The starting design is a 119-residue nanobody that sits against a largely helical surface of its target, a ribbon-helix-helix domain-containing protein from Acetobacter. Every structure and binding effect described here is predicted by computation, not measured.

Target sequence: MSSHLRKRSLILSGHDTSVALEPDFWDVLEEMADACQQPLPVLVARVDAERLPPRSLASALRVHALNWLRKQVNATTDDKAEPHSTKNI

Starting nanobody: EVQLVESGGGVVQPGGSLRLSCAASGFPIILYDMSWVRQAPGKGPEWVSSIYIGGGRTLYADSVKGRFTISRDNSKNTLYLQMNSLRPEDTALYYCAKEYIETQRLDYSSQGTLVTVSS

Folding the sequences together gives this model.
């Protein structure tokens, strides 16, 4: 099955965690991590820490990659959505 | 736990400059889109500027473009807003905010830093 999900094992919150994503999503996430000069597992751990159940980690990572690519495209058009207020208390 | 602490506000004459700082703890700012938002008396919040995760792309509201510069220092985990050519309409309480890009939610500090531009 040449279009299958690619599994990676990561240590998240002290536990071995296996995440399966399509290869194209791993490629984008690696590009993101490289742009931040951070290891990919560090990026994944932050997405997991911000994730709200019932959203799966795989889903959160796909959306994270998608939104980053959209912002790369939108940077040539200078678009920004209006901010939403969320208090951190 | 996530904390954002703004500083650098004050009273300044029109045409003056200020640099705002936002010290972040509990998360590494390099891994998030970060924003400055301001709220003038009697008005709703207004987005001012953002710096994107990755390549550090910057965006500005038209009202501040060319006058304000957003930047960050990963080693100090601190976001900055350099404000030049200040105008009375820039008077506001300024907040830094953490954006989590898939939800586009903003986490504000509860304090902000006040900038007053008056002659």
């Amino acid at each position: 099955m040449s279009s299958h999900l690619r599994k990676r094992s990561l240590i998240l919150s002290g536990h071995d965690t296996s995440v399966a994503l399509e290869p194209d999503f791993w490629d984008v996430l690696e590009e993101m991590a490289d742009a931040c000069q951070q290891p990919l597992p560090v990026l994944v751990a932050r997405v997991d820490a911000e994730r709200l159940p019932p959203r799966s980690l795989a889903s959160a990572l796909r959306v994270h990659a998608l939104n980053w690519l959209r912002k790369q495209v939108n940077a040539t058009t200078d678009d920004k959505a209006e901010p939403h207020s969320t208090k951190n208390i | 736990e996530v904390q954002l602490v703004e500083s650098g506000g004050g009273v300044v004459q029109p045409g003056g400059s200020l640099r705002l700082s936002c010290a972040a703890s509990g998360f590494p700012i390099i891994l998030y889109d970060m924003s400055w938002v301001r709220q003038a008396p009697g008005k709703g919040p207004e987005w001012v500027s953002s710096i994107y995760i990755g390549g550090g792309r910057t965006l500005y509201a038209d009202s501040v473009k060319g006058r304000f510069t957003i930047s960050r220092d990963n080693s100090k985990n601190t976001l900055y807003l350099q404000m030049n050519s200040l105008r009375p309409e820039d008077t506001a309480l300024y907040y830094c905010a953490k954006e989590y890009i898939e939800t586009q939610r903003l986490d504000y500090s509860s304090q902000g830093t006040l900038v007053t531009v008056s002659s």

Numbering runs sequentially along each chain, with no antibody scheme. The binder's Ile30, Leu31 and Ile53 gather around target Cys36, while its Tyr32 hydrogen-bonds to target Arg46 and Glu50. Salt bridges join binder Asp33 and Glu99 to target Lys71, binder Lys98 to target Glu50, and binder Glu102 to target Arg55. Each edit changes the binder, and each design is compared with the current lead, initially this one.

What happens on changing isoleucine 30 to valine? Computed binding stays about level, and the edit is not kept. Valine rests against target Cys36 and Gln38 just as isoleucine does, so the extra methyl group seems to add little.

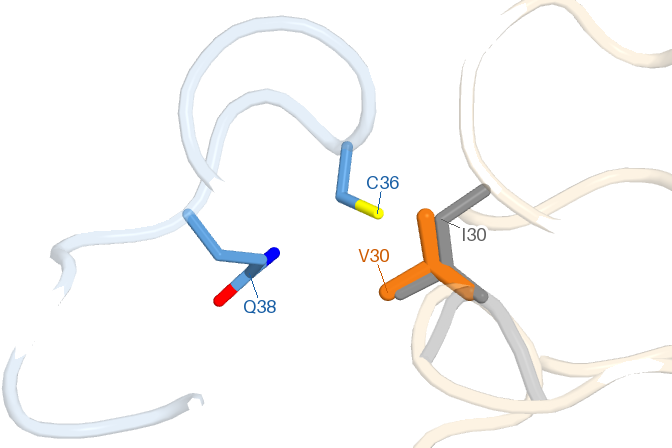
Isoleucine 30 to valine beside target Cys36 and Gln38, with the old side chain gray, the new one orange and target residues blue. These views use one predicted model apiece and draw its polar contacts as dashes; the text follows the consensus of the predictions, so the two can differ.

How does serine 35 to histidine fare? It comes out ahead in the prediction and becomes the current lead. Serine has no stable contact with the target, whereas histidine just reaches target Pro83, and the binder settles into a shifted position. So light a touch hardly explains the gain alone; the repositioning may contribute.

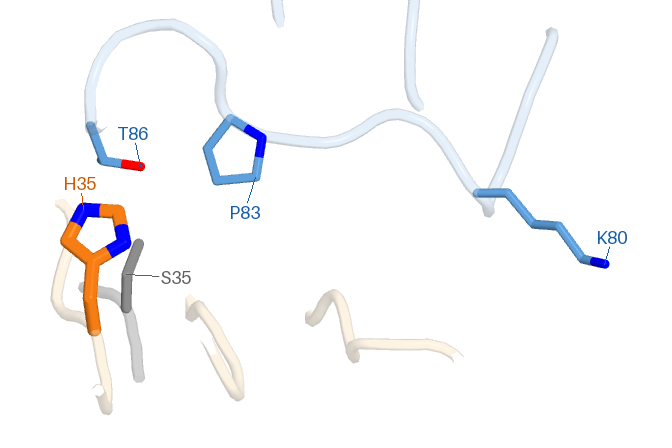
Serine 35 to histidine, with target Lys80, Pro83 and Thr86.

What does glutamate 102 to tyrosine do? Computed binding goes down. Tyrosine keeps the contacts with target Arg51, Leu52 and Arg55, including a hydrogen bond to the Leu52 backbone, and also reaches Ala60. Being neutral, however, it gives up the salt bridge to Arg55. That loss probably outweighs what the shifted binder gains, including a salt bridge from its Lys65 to target Asp79.

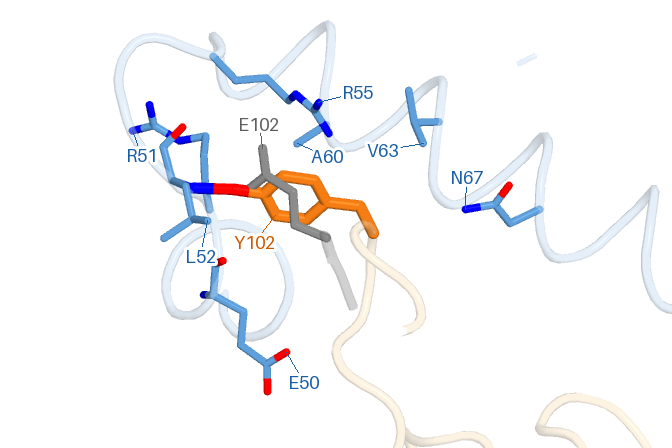
Glutamate 102 to tyrosine, with target Arg51, Leu52, Arg55 and Ala60.

What comes of pairing isoleucine 53 to phenylalanine with glutamine 104 to lysine? The pair is disfavored by the calculation. Phenylalanine extends the packing from target Cys36 to Met32, His64 and Trp68, but its backbone no longer hydrogen-bonds to Trp68. At position 104, a glutamine that skims target Asn67 and Ser85 gives way to a positive charge near target Lys71. Either the lost bond or repulsion could be responsible.

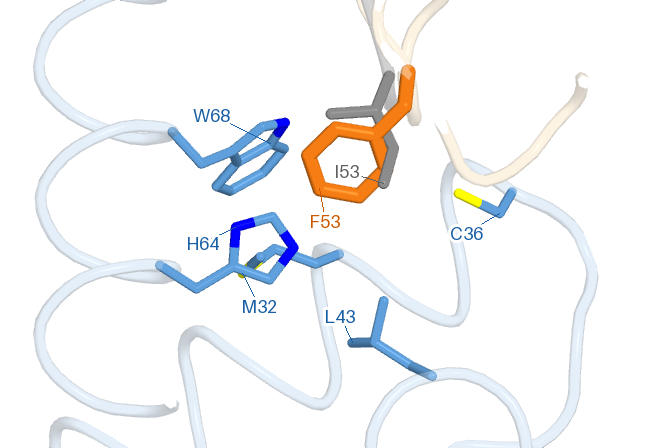
Isoleucine 53 to phenylalanine, with target Met32, Cys36, His64 and Trp68.

Where does leucine 31 to tryptophan rank? This design is inferior by the score. Leucine lies against target Cys36, Gln38, Val42, Leu43 and Arg46; tryptophan loses Leu43 while gaining a backbone hydrogen bond to Arg46. The binder moves, and although new contacts form, its Pro28 leaves target Arg46 and its Ile53 loses the hydrogen bond to target Trp68. The large ring seems to fit only by unsettling its neighbors.

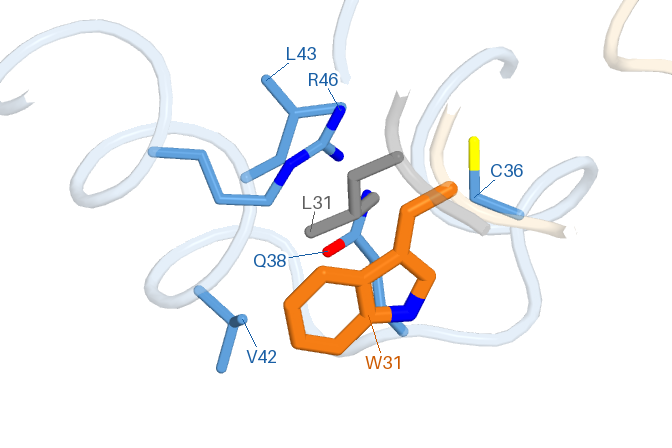
Leucine 31 to tryptophan, with target Cys36, Gln38, Val42, Leu43 and Arg46.

What about leucine 31 to tyrosine together with lysine 98 to tyrosine? Computed binding goes down sharply, and the binder can no longer be placed reliably. The edits remove both the leucine fitted between target Cys36 and Arg46 and the charge that pairs with target Glu50. Either loss could matter, and this design cannot separate them.

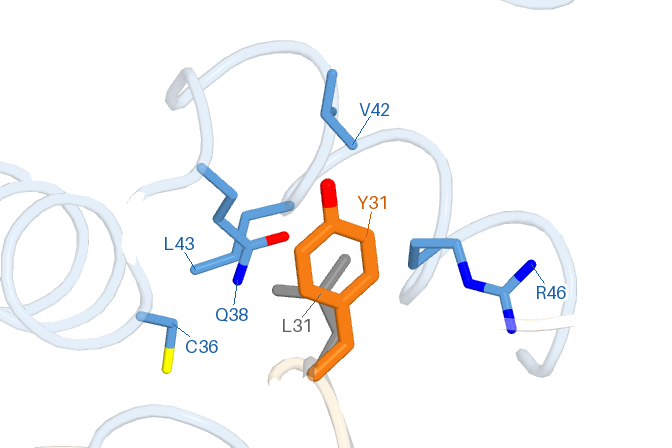
Leucine 31 to tyrosine, with target Cys36, Gln38, Val42, Leu43 and Arg46.

How do tyrosine 32 to tryptophan and glutamate 99 to arginine perform together? They come out far behind in the prediction, with no dependable bound arrangement. Tryptophan lacks the hydroxyl of Tyr32, a residue that hydrogen-bonds to target Arg46 and Glu50, and arginine reverses the charge that pairs with target Lys71. Both are plausible causes.

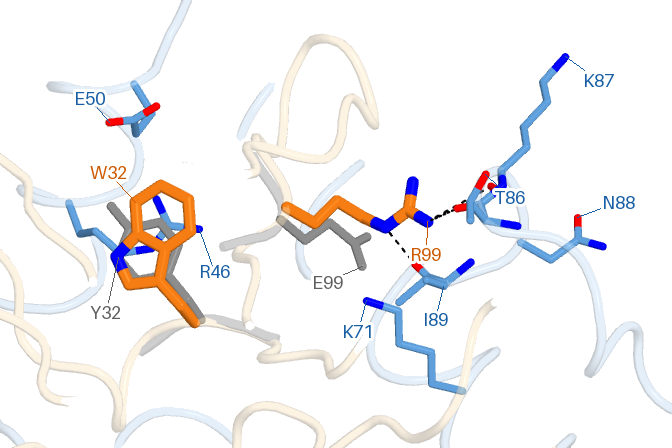
Tyrosine 32 to tryptophan and glutamate 99 to arginine, with target residues including Arg46, Glu50 and Lys71.

What follows from isoleucine 30 to proline plus tyrosine 100 to serine? Computed binding goes up, and both edits enter the current lead. Proline only grazes target Cys36 and Gln38, where isoleucine packs, and serine, like the tyrosine before it, scarcely meets target Glu50. These contacts do not explain the gain. It may arise farther away, where binder Trp47 now meets target Glu82 and Thr86, and binder Tyr52 meets target Pro83.

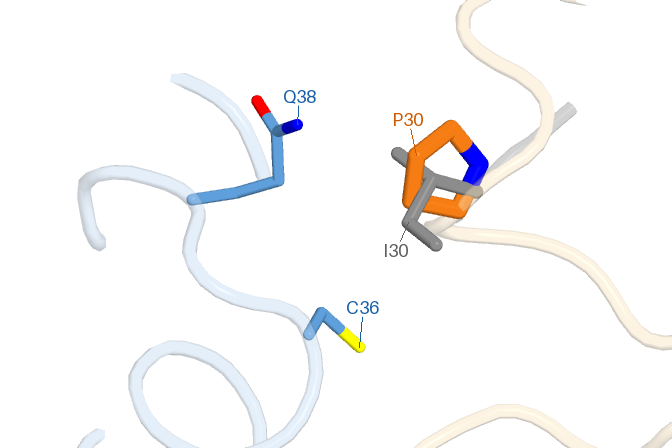
Isoleucine 30 to proline, with target Cys36 and Gln38.

What is the effect of phenylalanine 27 to arginine with tyrosine 32 to glutamine? The design is strongly disfavored by the calculation, and its position on the target becomes uncertain. Phe27 only brushes target Arg46, but arginine there could repel it. Glutamine can form hydrogen bonds, yet lacks the ring and reach that Tyr32 brings to target Arg46 and Glu50. Suspicion again falls on replacing Tyr32, though neither design isolates it.

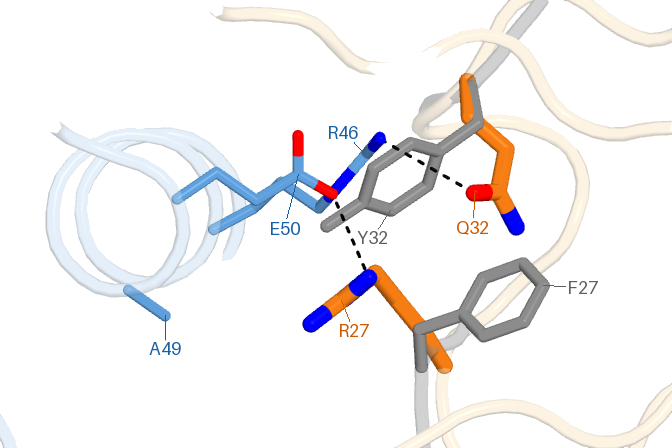
Tyrosine 32 to glutamine and phenylalanine 27 to arginine, with target Arg46, Ala49 and Glu50.

How does a design with leucine 59 to phenylalanine and leucine 106 to asparagine compare? It comes out behind in the prediction. Leu59 rests on target Pro83 and Leu106 on target Ile89, and neither replacement holds a lasting contact. Binder Val37 and Pro45 also lose Ile89, and binder His35 loses target Thr86. Together the edits appear to loosen the nonpolar packing around the target's C-terminal stretch.

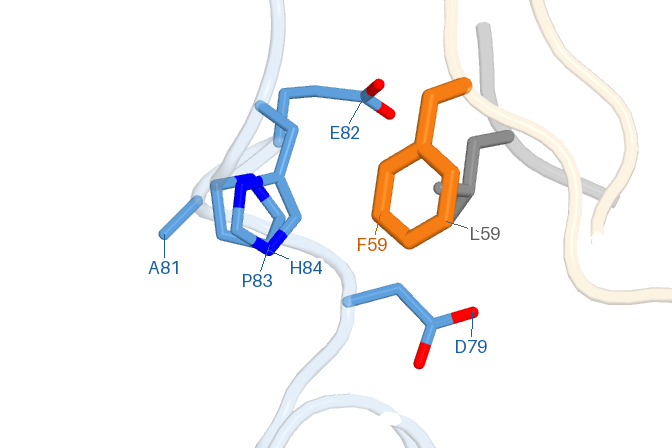
Leucine 59 to phenylalanine, with target Ala81, Glu82, Pro83 and His84.

What does glutamate 102 to aspartate bring? The calculation rates the two about equally, so the current lead keeps glutamate. The shorter acid stops packing against target Leu52 but retains the hydrogen bond to its backbone and the salt bridge to target Arg55. Set beside the tyrosine design, this suggests that charge matters more here than length.

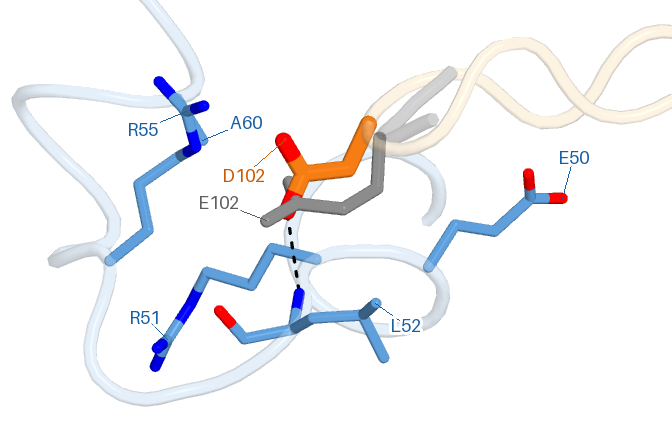
Glutamate 102 to aspartate, with target Arg51, Leu52 and Arg55.

What happens with histidine 35 to serine, which restores the starting residue? Computed binding goes down, and histidine stays. In the current lead its ring lies against target Pro83 and Thr86, contacts that serine does not sustain. Binder Tyr52 also loses Pro83, and binder Glu99 loses its hydrogen bond and packing with target Ser85. Histidine thus seems to organize the surrounding patch.

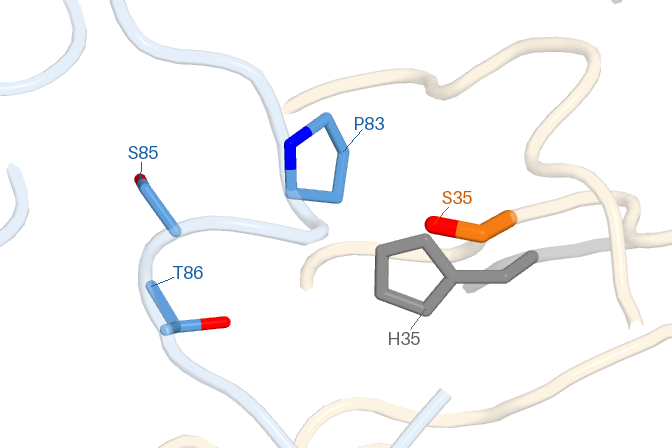
Histidine 35 to serine, with target Pro83, Ser85 and Thr86.

Where do proline 30 to leucine and isoleucine 53 to leucine take the design? It is superior by the score and becomes the current lead. Leu30 settles against target Gln38, which proline only grazes, while Leu53 keeps isoleucine's contacts with target Cys36 and Trp68. Binder Asp33 and Gln104 gain packing against target Lys71 and Asn67, respectively, though binder Leu31 loses target Gln38, Val42 and Leu43. A better overall fit may be the reason, but neither edit can be credited alone.

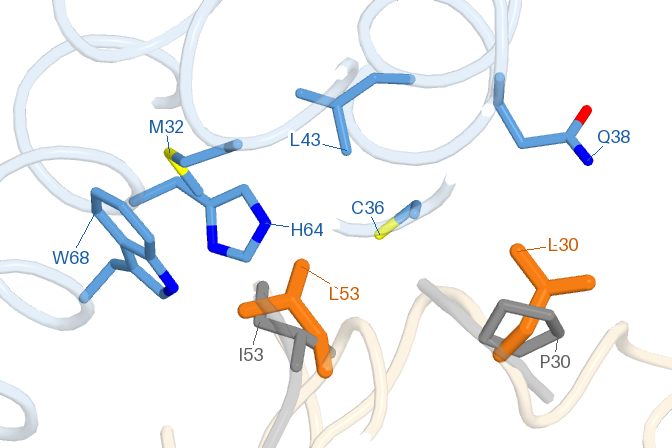
Isoleucine 53 to leucine and proline 30 to leucine, with target Met32, Cys36, Gln38 and Trp68.

How does glycine 54 to valine turn out? It comes out far behind in the prediction. Glycine lightly touches target Ala35 and Cys36, whereas valine presses against target Ala35 and Trp68, so the contacts alone do not explain the drop. A branched side chain may crowd this spot, or the loop may need a backbone shape that glycine adopts more easily.

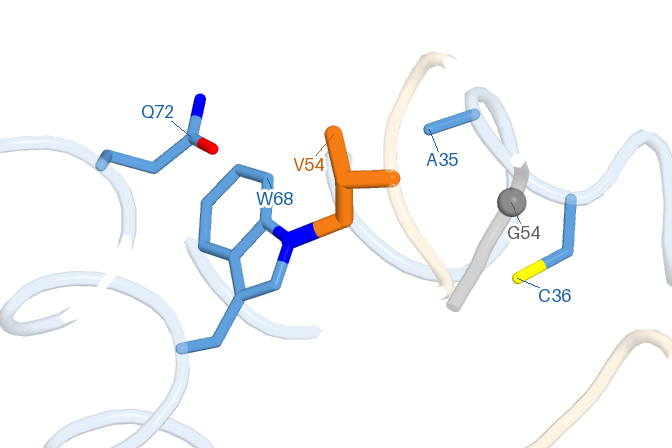
Glycine 54 to valine, with target Ala35, Cys36, Trp68 and Gln72.

What comes of arginine 57 to valine? The edit is favored by the calculation and joins the current lead. Arginine only skims target Gln72, Ala75 and Thr76, while valine sits against Ala75. A nonpolar side chain probably suits that alanine's methyl group better than a long, charged one, even though binder Gln104 loses its packing against target Asn67.

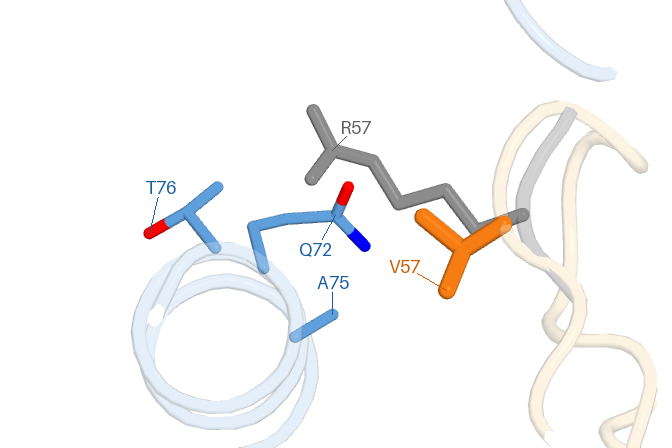
Arginine 57 to valine, with target Gln72, Ala75 and Thr76.

And valine 57 to leucine? The prediction is roughly a tie, so valine remains. Leucine keeps target Ala75 and also reaches Gln72, with no evident benefit. Nonpolar contact with Ala75 appears to be enough.

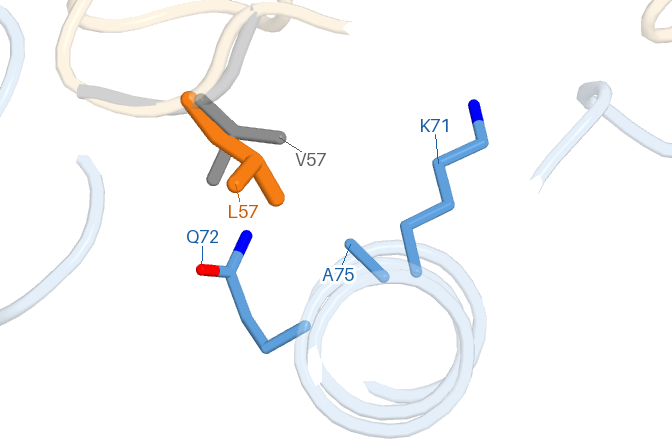
Valine 57 to leucine, with target Lys71, Gln72 and Ala75.

What results from proline 28 to threonine combined with histidine 35 to serine? Computed binding goes down steeply. Threonine gives up proline's contact with target Arg46, and serine again loses target Pro83 and Thr86. Binder Asp33, Tyr52 and Glu99 lose packing too. The fall exceeds that for serine alone, which hints that Pro28 contributes, although the current lead has changed in between.

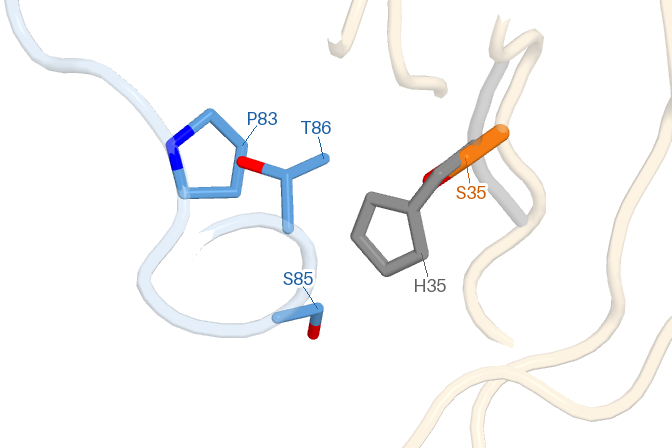
Histidine 35 to serine, beside target Pro83, Ser85 and Thr86.

The best design overall is the one formed by the edit of arginine 57 to valine. Relative to the start, it also carries isoleucine 30 to leucine, serine 35 to histidine, isoleucine 53 to leucine and tyrosine 100 to serine. It comes out far ahead of the start in the prediction, with a confidently modelled interface.

Final nanobody: EVQLVESGGGVVQPGGSLRLSCAASGFPILLYDMHWVRQAPGKGPEWVSSIYLGGGVTLYADSVKGRFTISRDNSKNTLYLQMNSLRPEDTALYYCAKESIETQRLDYSSQGTLVTVSS

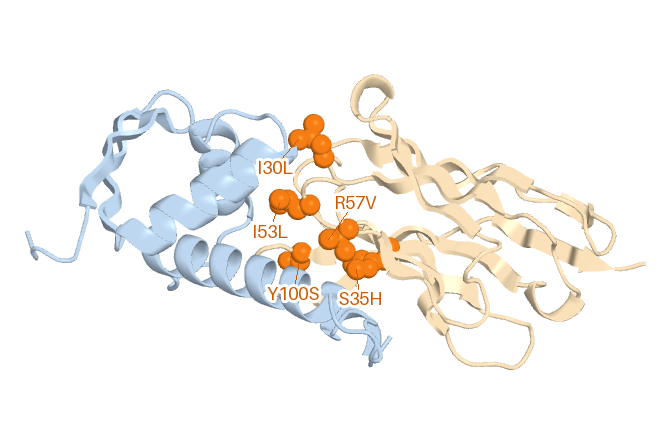
The whole final complex, with the target pale blue, the binder pale orange and side chains that differ from the start as orange spheres.

Against this target, the predictions favor moderately sized nonpolar side chains alongside well-matched charges. Binder leucines at 30, 31 and 53 surround target Cys36, with Leu53 also reaching Met32 and Trp68; position 30 is fairly tolerant. Valine or leucine at binder position 57 covers target Ala75. Binder His35, supported by single edits in both directions, meets target Pro83 and Thr86, while binder Trp47, Tyr52, Leu59 and Leu106 line the same C-terminal stretch.

The favored designs also keep binder Pro28 and Tyr32 against target Arg46, binder Tyr32 and Lys98 against target Glu50, acids at binder positions 33 and 99 facing target Lys71, and either acid at 102 facing target Arg55. The predictions argue against tryptophan at 31, serine at 35, valine in place of Gly54 and tyrosine at 102. With less certainty, because the edits come in pairs, they also disfavor replacing Pro28, Tyr32 or Lys98, putting tyrosine at 31 or phenylalanine at 53 or 59, making position 106 polar, and bringing positive charge near target Lys71 or Arg46.